The target is the RRM domain of mouse putative RNA-binding protein 15B: KTLLISSLSPALPAEHLEDRLFHQFKRFGEISLRLSHTPELGRVAYVNFRHPQDAREARQHALARQLLLYDRPLKVEPVYL

The starting binder is an antibody Fv: VH: QVQLQESGPGLVKPSETLSLTCTVSGFSVSGDANHWVRQAPGKGLEWLGVIIDEDLTLYNTPFTSRLTISVDTSKNQFSLKLSSVTAADTAVYYCARNEGEGIAHWGQGTLVTVSS VL: EIVLTQSPDFQSVTPKEKVTITCRASQSASTYLHWYQQKPDQSPKLLIKHATTLESGIPSRFSGSGSGTDFTLTINSLEAEDAATYYCQQGYRTPPTFGQGTKLEIK

Predicted structure:
Amino acid sequence: KTLLISSLSPALPAEHLEDRLFHQFKRFGEISLRLSHTPELGRVAYVNFRHPQDAREARQHALARQLLLYDRPLKVEPVYL
Amino acid sequence: QVQLQESGPGLVKPSETLSLTCTVSGFSVSGDANHWVRQAPGKGLEWLGVIIDEDLTLYNTPFTSRLTISVDTSKNQFSLKLSSVTAADTAVYYCARNEGEGIAHWGQGTLVTVSS
Amino acid sequence: EIVLTQSPDFQSVTPKEKVTITCRASQSASTYLHWYQQKPDQSPKLLIKHATTLESGIPSRFSGSGSGTDFTLTINSLEAEDAATYYCQQGYRTPPTFGQGTKLEIK
């Protein structure tokens, strides 16, 4: 189960951003994370969860504004497929 | 159209504080990432630091004890203060900002000379 | 810190020829490498972002390639106005760093 994270600053060195995001999401379970770039959304990250229930819990925390990057709520959406 | 303009004294005495201001027009200074980069005469470019969203700063390692970058949203400006300067700090100073990947917008630069 | 080493430091070139500039990173910069052009007494101008993407408004004779530790800027048919100093810059690891520059002059 994969979540898409968007609205990520391109001003941050990419490694720093990867580390911050990984730390935020690893609390919910086993994950892998990668940064990517799209023309439409700019810099994005994909967080893949081994167990779908962990992704749902993480999404619920993000919707409750409990997952922060630089004191701002992360913009998180599920990826279908 | 985004425009950036540096301003400040062109001459600073050794041991004093170098202070520069960048005025942003066309966009709000807040909510974006703003950089300072310098270039010693005849030399290459050196990244000094960035301020993101008014309060998140990252500084290049040699400057962490001497450099402060801040934002004044009421004037749509961001500033650089570099304390305890020496002749090695003589350079053209650029303010700049991202728009996507890479640093797309640059001011025209201002030469600051550190001399007694 | 990732050190970027450009090659060559200087090149005198004939108009309409193909020019290749390399940038080697001391550690992987992934694809977070950008290229800038700087003419005398001017600020840097972004040419290529994210290793391969041409910045809006930049002529198509410029292109970028590479990933990891080896990157290349190519000018396929040099114009007189391309005489400048070119810099690569990585945005992968803190602090962002620039290469030492490559100066191109017209023969």

Binder residues carry H: or L: for the heavy or light chain, and target residues have no prefix. Numbering runs sequentially along each chain. Every structure and binding outcome here comes from computation, and none is measured.

The site spans the target's Ser9–Pro13 loop, the helix carrying Ala14 and Glu15, the strands and turn from Leu35 to Arg43, and a loop bearing Tyr70 and Arg72. At the start, H:Ile52 rests against Ala11 and Leu12, H:Leu56 meets Tyr70, and CDR-L3 hydrogen-bonds to the helix backbone. Salt bridges join H:Asp53 to Arg72, H:Glu101 to Arg43, and L:Arg93 to Glu15.

## Trial 1: CDR-H2 and CDR-L3

The H:Asp53Pro/L:Tyr92Leu variant is predicted to bind less tightly than the start, which remains the working design. Proline removes the charge that H:Asp53 pairs with Arg72. Leucine replaces the aromatic L:Tyr92, which lies against Ala14 and Glu15 and bonds to them backbone to backbone. The variant cannot be placed reliably, and neither mutation can be blamed alone.

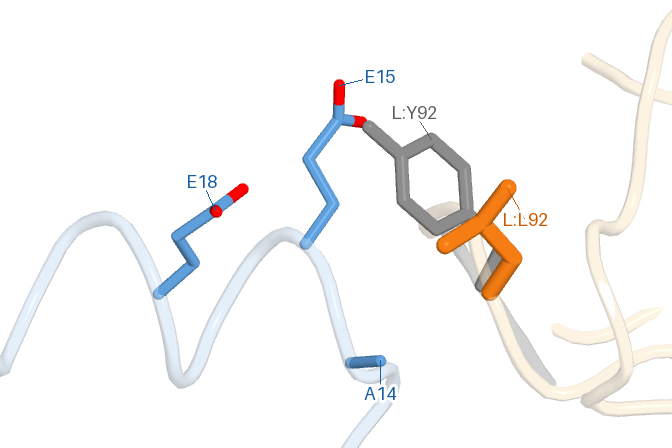
L:Tyr92Leu beside Ala14, Glu15 and Glu18, with the old side chain gray, the new one orange and target residues blue. The close-ups each come from a single predicted structure, whose polar contacts are dashed; the discussion ignores those that don't recur across predictions.

## Trial 2: CDR-H3 and CDR-L3

Introducing H:Asn98Asp/L:Tyr92Phe is expected to lower binding, so the pair is dropped. Phenylalanine keeps the ring beside the helix and loses only the hydroxyl, while aspartate puts a charge where H:Asn98 touches nonpolar Ala11. Burying that charge may be costly, but there is no dependable model to show it, and either mutation could be responsible.

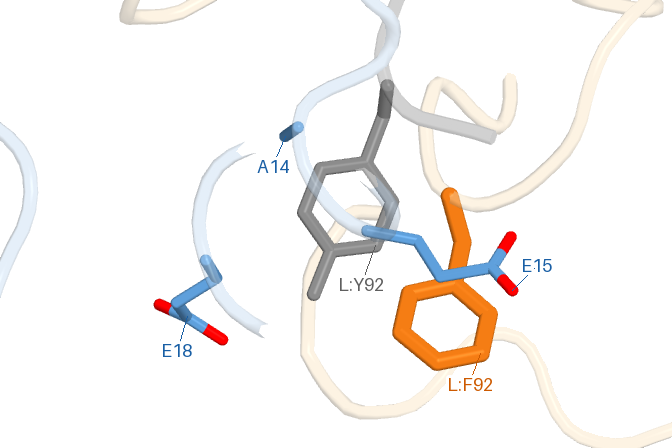
L:Tyr92Phe with Ala14, Glu15 and Glu18.

## Trial 3: CDR-H3

H:Glu101Leu is evaluated alone, and the result is a looser predicted binder than the working design. Leucine cannot form the salt bridge to Arg43. Its own placement is uncertain, but loss of the charge pair is the likely cost, and glutamate stays.

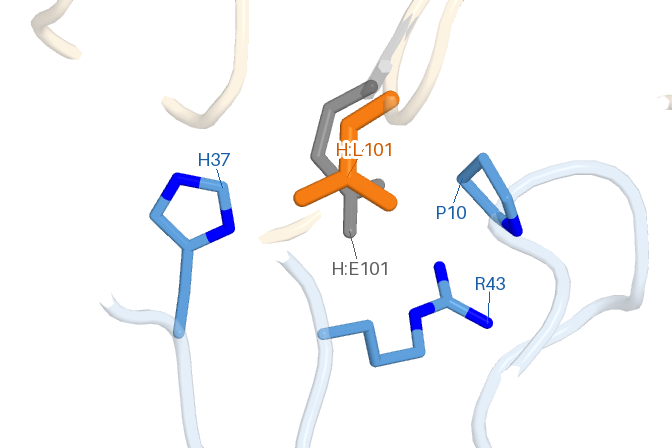
H:Glu101Leu laid onto the earlier design's pose, with Pro10, His37 and Arg43.

## Trial 4: CDR-H2

If the binder takes on H:Val50Leu/H:Leu58Pro, its modelled engagement is impaired, and neither is kept. H:Val50 only grazes Ala11, as H:Leu58 does Leu12 and Pro13. Such light contacts do not explain the loss, and the new ones are unresolved. Proline might distort the binder's backbone, or leucine might crowd its neighbours.

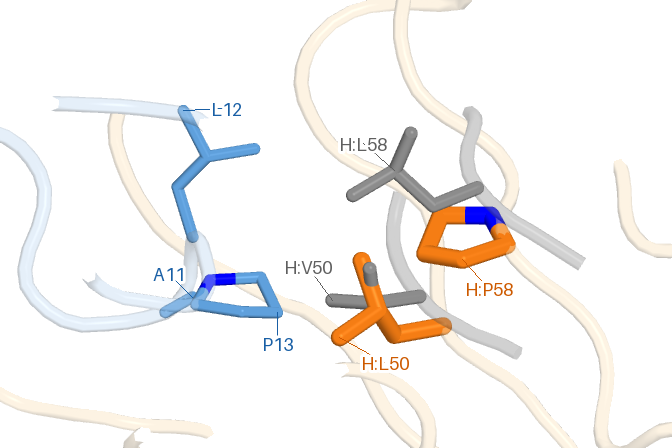
H:Val50Leu/H:Leu58Pro with Ala11, Leu12 and Pro13.

## Trial 5: CDR-H3

Relative to the working design, H:Gly100Ala is predicted to disfavor complex formation, and it is set aside. The glycine makes only glancing contact with Pro10, and the alanine variant has no clear binding mode. The contacts leave open why an added methyl group matters.

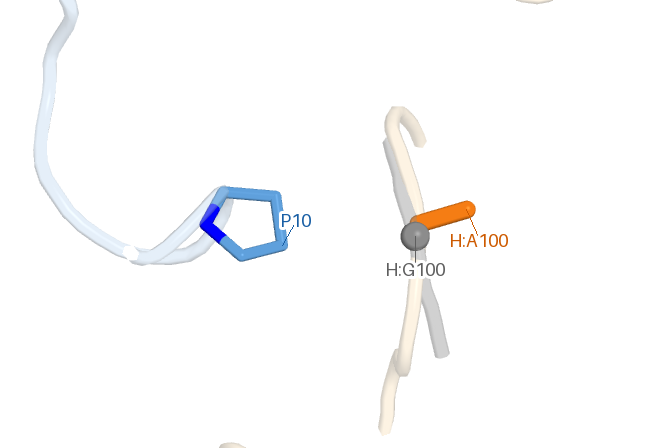
H:Gly100Ala beside Pro10.

## Trial 6: CDR-H2 and CDR-H3

The complex with the H:Val50Asn/H:Glu101Gln variant is computed to be less tight, so the working design stands. Asparagine brings a polar group near Ala11, while glutamine keeps the shape of glutamate without the charge that attracts Arg43. A need for that charge would fit trial 3, although the mutations are not separated and the geometry is uncertain.

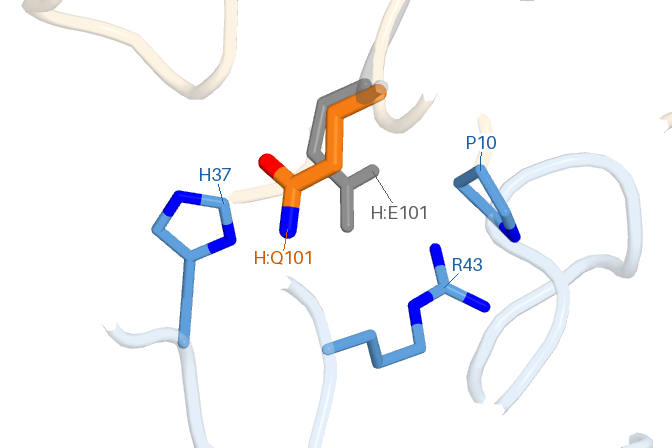
H:Glu101Gln laid onto the earlier design's pose, with Pro10, His37 and Arg43.

## Trial 7: CDR-H3 and CDR-L1

Introducing H:Gly100Arg/L:Tyr32Trp is predicted to raise binding, and both enter the working design. Where glycine only brushed Pro10, H:Arg100 lies against Gly42. L:Trp32 keeps the tyrosine's contact with Ala14 and extends its larger ring to Leu35 and Ser36.

Nearby, His37 gains packing from H:Glu101 and L:His50, plus a hydrogen bond from the latter. Broader coverage of the target's strands probably explains the gain, though the credit belongs to the pair.

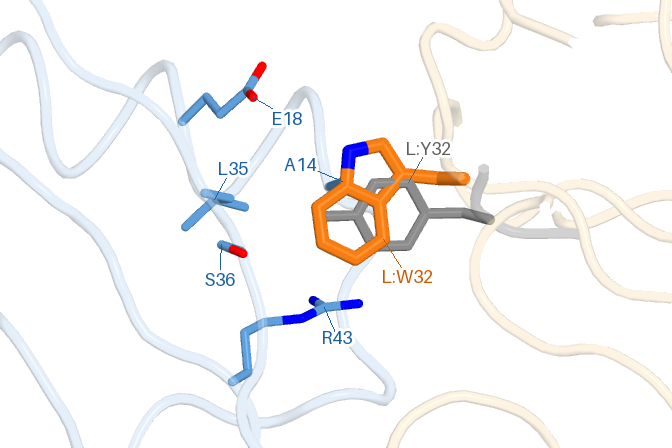
L:Tyr32Trp with Ala14, Glu18, Leu35, Ser36 and Arg43.

## Trial 8: CDR-H2 and CDR-L3

H:Leu58Gln/L:Gly91Leu gives a far looser predicted binder than the working design and is discarded. H:Leu58 is peripheral to Leu12 and Pro13, whereas the L:Gly91 backbone hydrogen-bonds to that of Ala14. So close an approach may leave no room for leucine, but no trustworthy structure confirms this, and the glutamine may contribute.

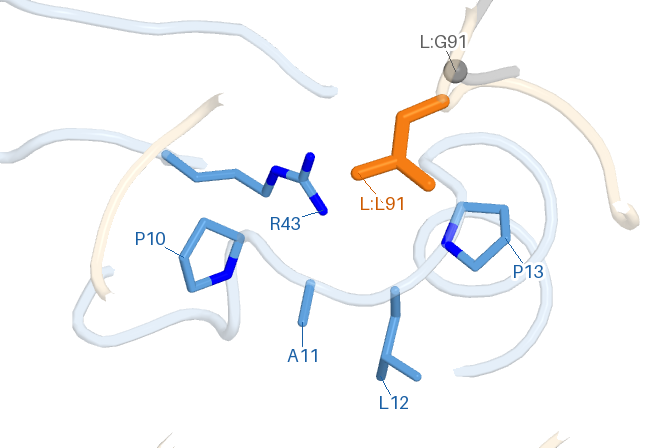
L:Gly91Leu with Pro10, Ala11, Leu12, Pro13 and Arg43.

## Trial 9: CDR-H1 and CDR-L3

If the binder takes on H:Ala33Met/L:Tyr92Ala, its engagement is expected to be severely impaired, so neither is retained. Methionine adds bulk where H:Ala33 just reaches Ala11. Alanine strips away the ring that covers Ala14 and Glu15 and perhaps steadies the backbone bonds there. With no settled pose, crowding and lost packing are both plausible.

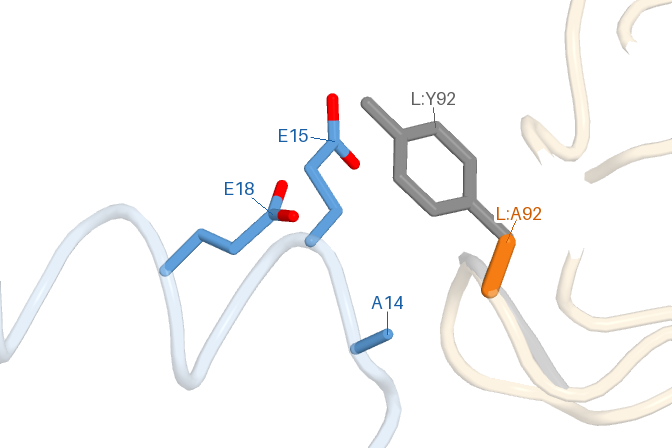
L:Tyr92Ala laid onto the earlier design's pose, with Ala14, Glu15 and Glu18.

## Trial 10: CDR-H3

Relative to the working design, H:Glu101Ser strongly disfavors the modelled complex, and glutamate again stays. H:Glu101 now packs against His37 as well as pairing with Arg43. The variant cannot be positioned with confidence, but a short, neutral serine would probably do neither job.

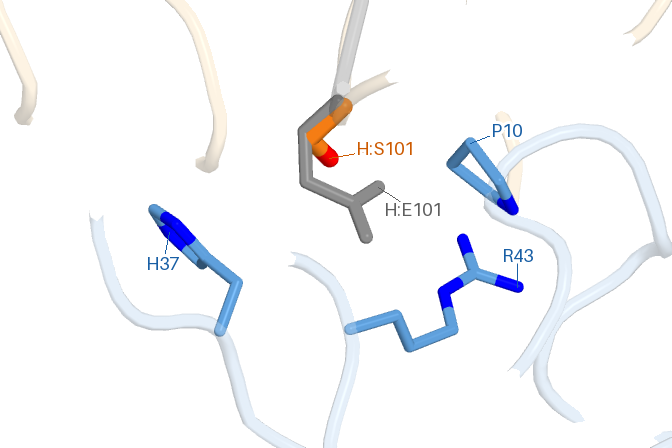
H:Glu101Ser laid onto the earlier design's pose, with Pro10, His37 and Arg43.

## Trial 11: CDR-H3

The H:Arg100Gly/H:Glu101Asp variant is predicted to bind far less tightly than the working design and is not adopted. Returning to glycine removes the side chain that meets Gly42. Aspartate keeps the negative charge but is a methylene shorter, so it may fall short of His37 and Arg43. The new contacts are unknown, and the effect of length cannot be separated from the loss of arginine.

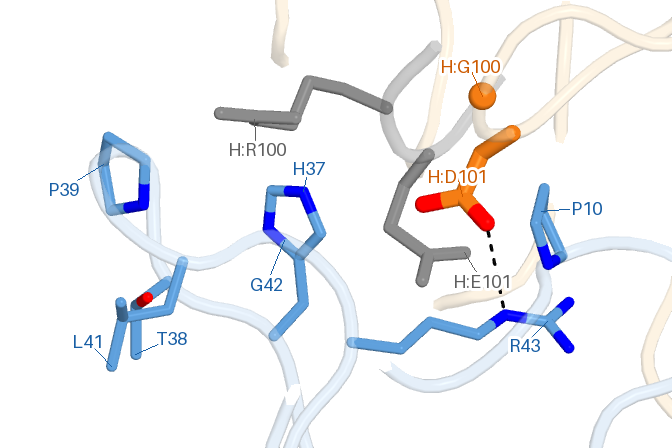
H:Arg100Gly/H:Glu101Asp with Pro10, His37, Thr38, Pro39, Leu41, Gly42 and Arg43.

## Trial 12: CDR-H3

Introducing H:Asn98Gln raises computed binding, and it joins the working design. By this stage the asparagine only skims Pro10 and Ala11. Glutamine, a methylene longer, packs against both and hydrogen-bonds to the Pro10 backbone.

H:Ile52 also picks up Ser9, and H:Arg100 gains hydrogen bonds to the backbone of Pro39 and Glu40. The extra reach appears to give the amide a partner and help seat the surrounding loops.

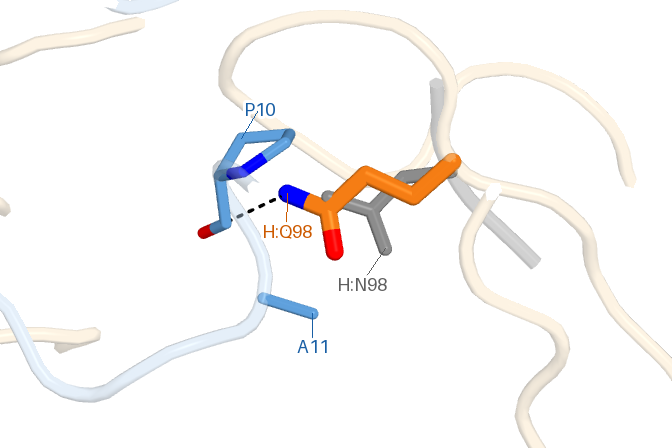
H:Asn98Gln with Pro10 and Ala11.

## Trial 13: CDR-L1

L:Trp32Phe is evaluated next and yields a looser predicted binder, so tryptophan is kept. In the working design it spans Ala14, Leu35, Ser36 and Arg43, while phenylalanine reaches only Ala14 and Leu35. H:Arg100 also loses its bond to Glu40, and new packing of L:Thr94 against Pro13 does not compensate. The breadth of the indole seems to matter beyond aromatic character alone.

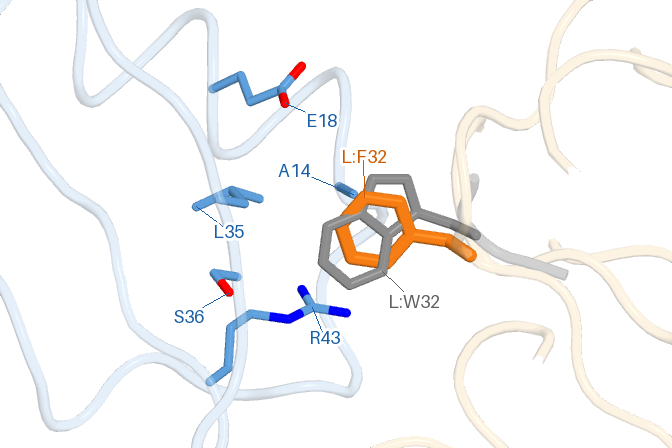
L:Trp32Phe with Ala14, Glu18, Leu35, Ser36 and Arg43.

## Trial 14: CDR-H2 and CDR-L3

If the binder takes on H:Asp53His/L:Thr94Ser, its predicted engagement is enhanced, and both are carried forward. Histidine trades the salt bridge to Arg72 for a hydrogen bond and packing against the same residue. The smaller L:Ser94 settles against Pro13, which threonine scarcely reached. Either may drive the gain, but Arg72 evidently does not require an acidic partner here.

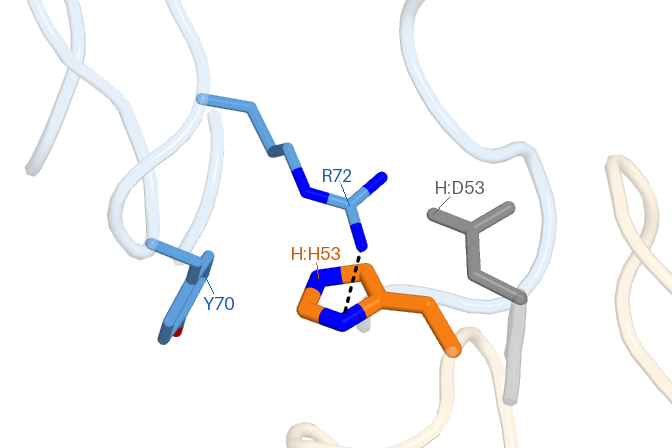
H:Asp53His with Tyr70 and Arg72.

## Trial 15: CDR-H3

Relative to the working design, H:Gln98Glu/H:Arg100Tyr is predicted to disfavor complex formation strongly, and it is rejected. H:Gln98 bonds to the backbone of Pro10, and H:Arg100 to that of Pro39 and Glu40. Charged glutamate cannot donate a hydrogen bond to a carbonyl, and tyrosine lacks the flexible reach and multiple donors of arginine. Lost backbone bonds are a reasonable inference, though no reliable pose emerges.

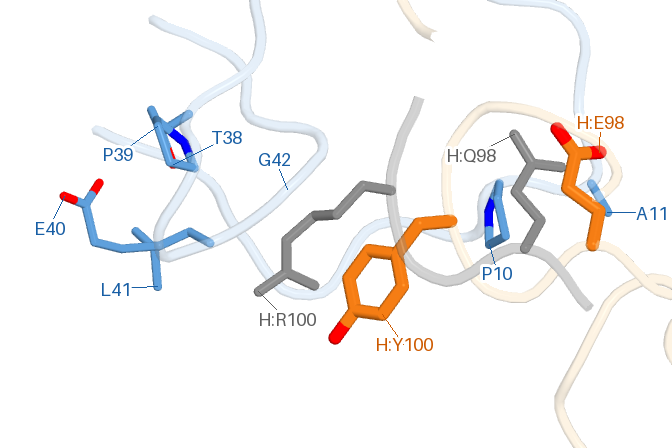
H:Gln98Glu/H:Arg100Tyr with Pro10, Ala11 and Thr38 through Gly42.

## The resulting design

The best design overall is the one from trial 14: VH: QVQLQESGPGLVKPSETLSLTCTVSGFSVSGDANHWVRQAPGKGLEWLGVIIHEDLTLYNTPFTSRLTISVDTSKNQFSLKLSSVTAADTAVYYCARQEREGIAHWGQGTLVTVSS VL: EIVLTQSPDFQSVTPKEKVTITCRASQSASTWLHWYQQKPDQSPKLLIKHATTLESGIPSRFSGSGSGTDFTLTINSLEAEDAATYYCQQGYRSPPTFGQGTKLEIK

It carries H:Asp53His/H:Asn98Gln/H:Gly100Arg/L:Tyr32Trp/L:Thr94Ser. Its interface is modelled with confidence, and its predicted binding is far better than that of the start.

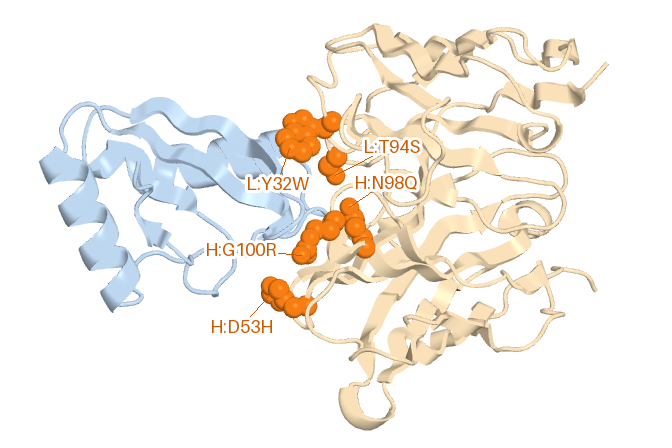
The final complex, with the target pale blue, the binder pale orange and side chains that differ from the start as orange spheres.

## What the target wants

The predictions favor long polar side chains in CDR-H3: a neutral glutamine at H:98 for the Pro10 backbone, arginine at H:100 for the Pro39–Glu40 turn, and glutamate at H:101 for His37 and Arg43. They also favor a broad tryptophan at L:32, bridging helix and strands. Single mutations support H:Gln98, H:Glu101 and L:Trp32 most directly.

Histidine at H:53 against Arg72 and a small serine at L:94 against Pro13 are favored as a pair. The modelled interface also keeps hydrophobic H:Ile52 and H:Leu56 on the target's loops and L:Arg93 on Glu15, although these positions are untested.

The predictions argue against neutralizing H:Glu101 or shrinking L:Trp32. On the weaker evidence of paired mutations, they also discourage an acid at H:98, proline at H:53 or H:58, and replacing L:Gly91 or L:Tyr92, which hold CDR-L3 against the helix.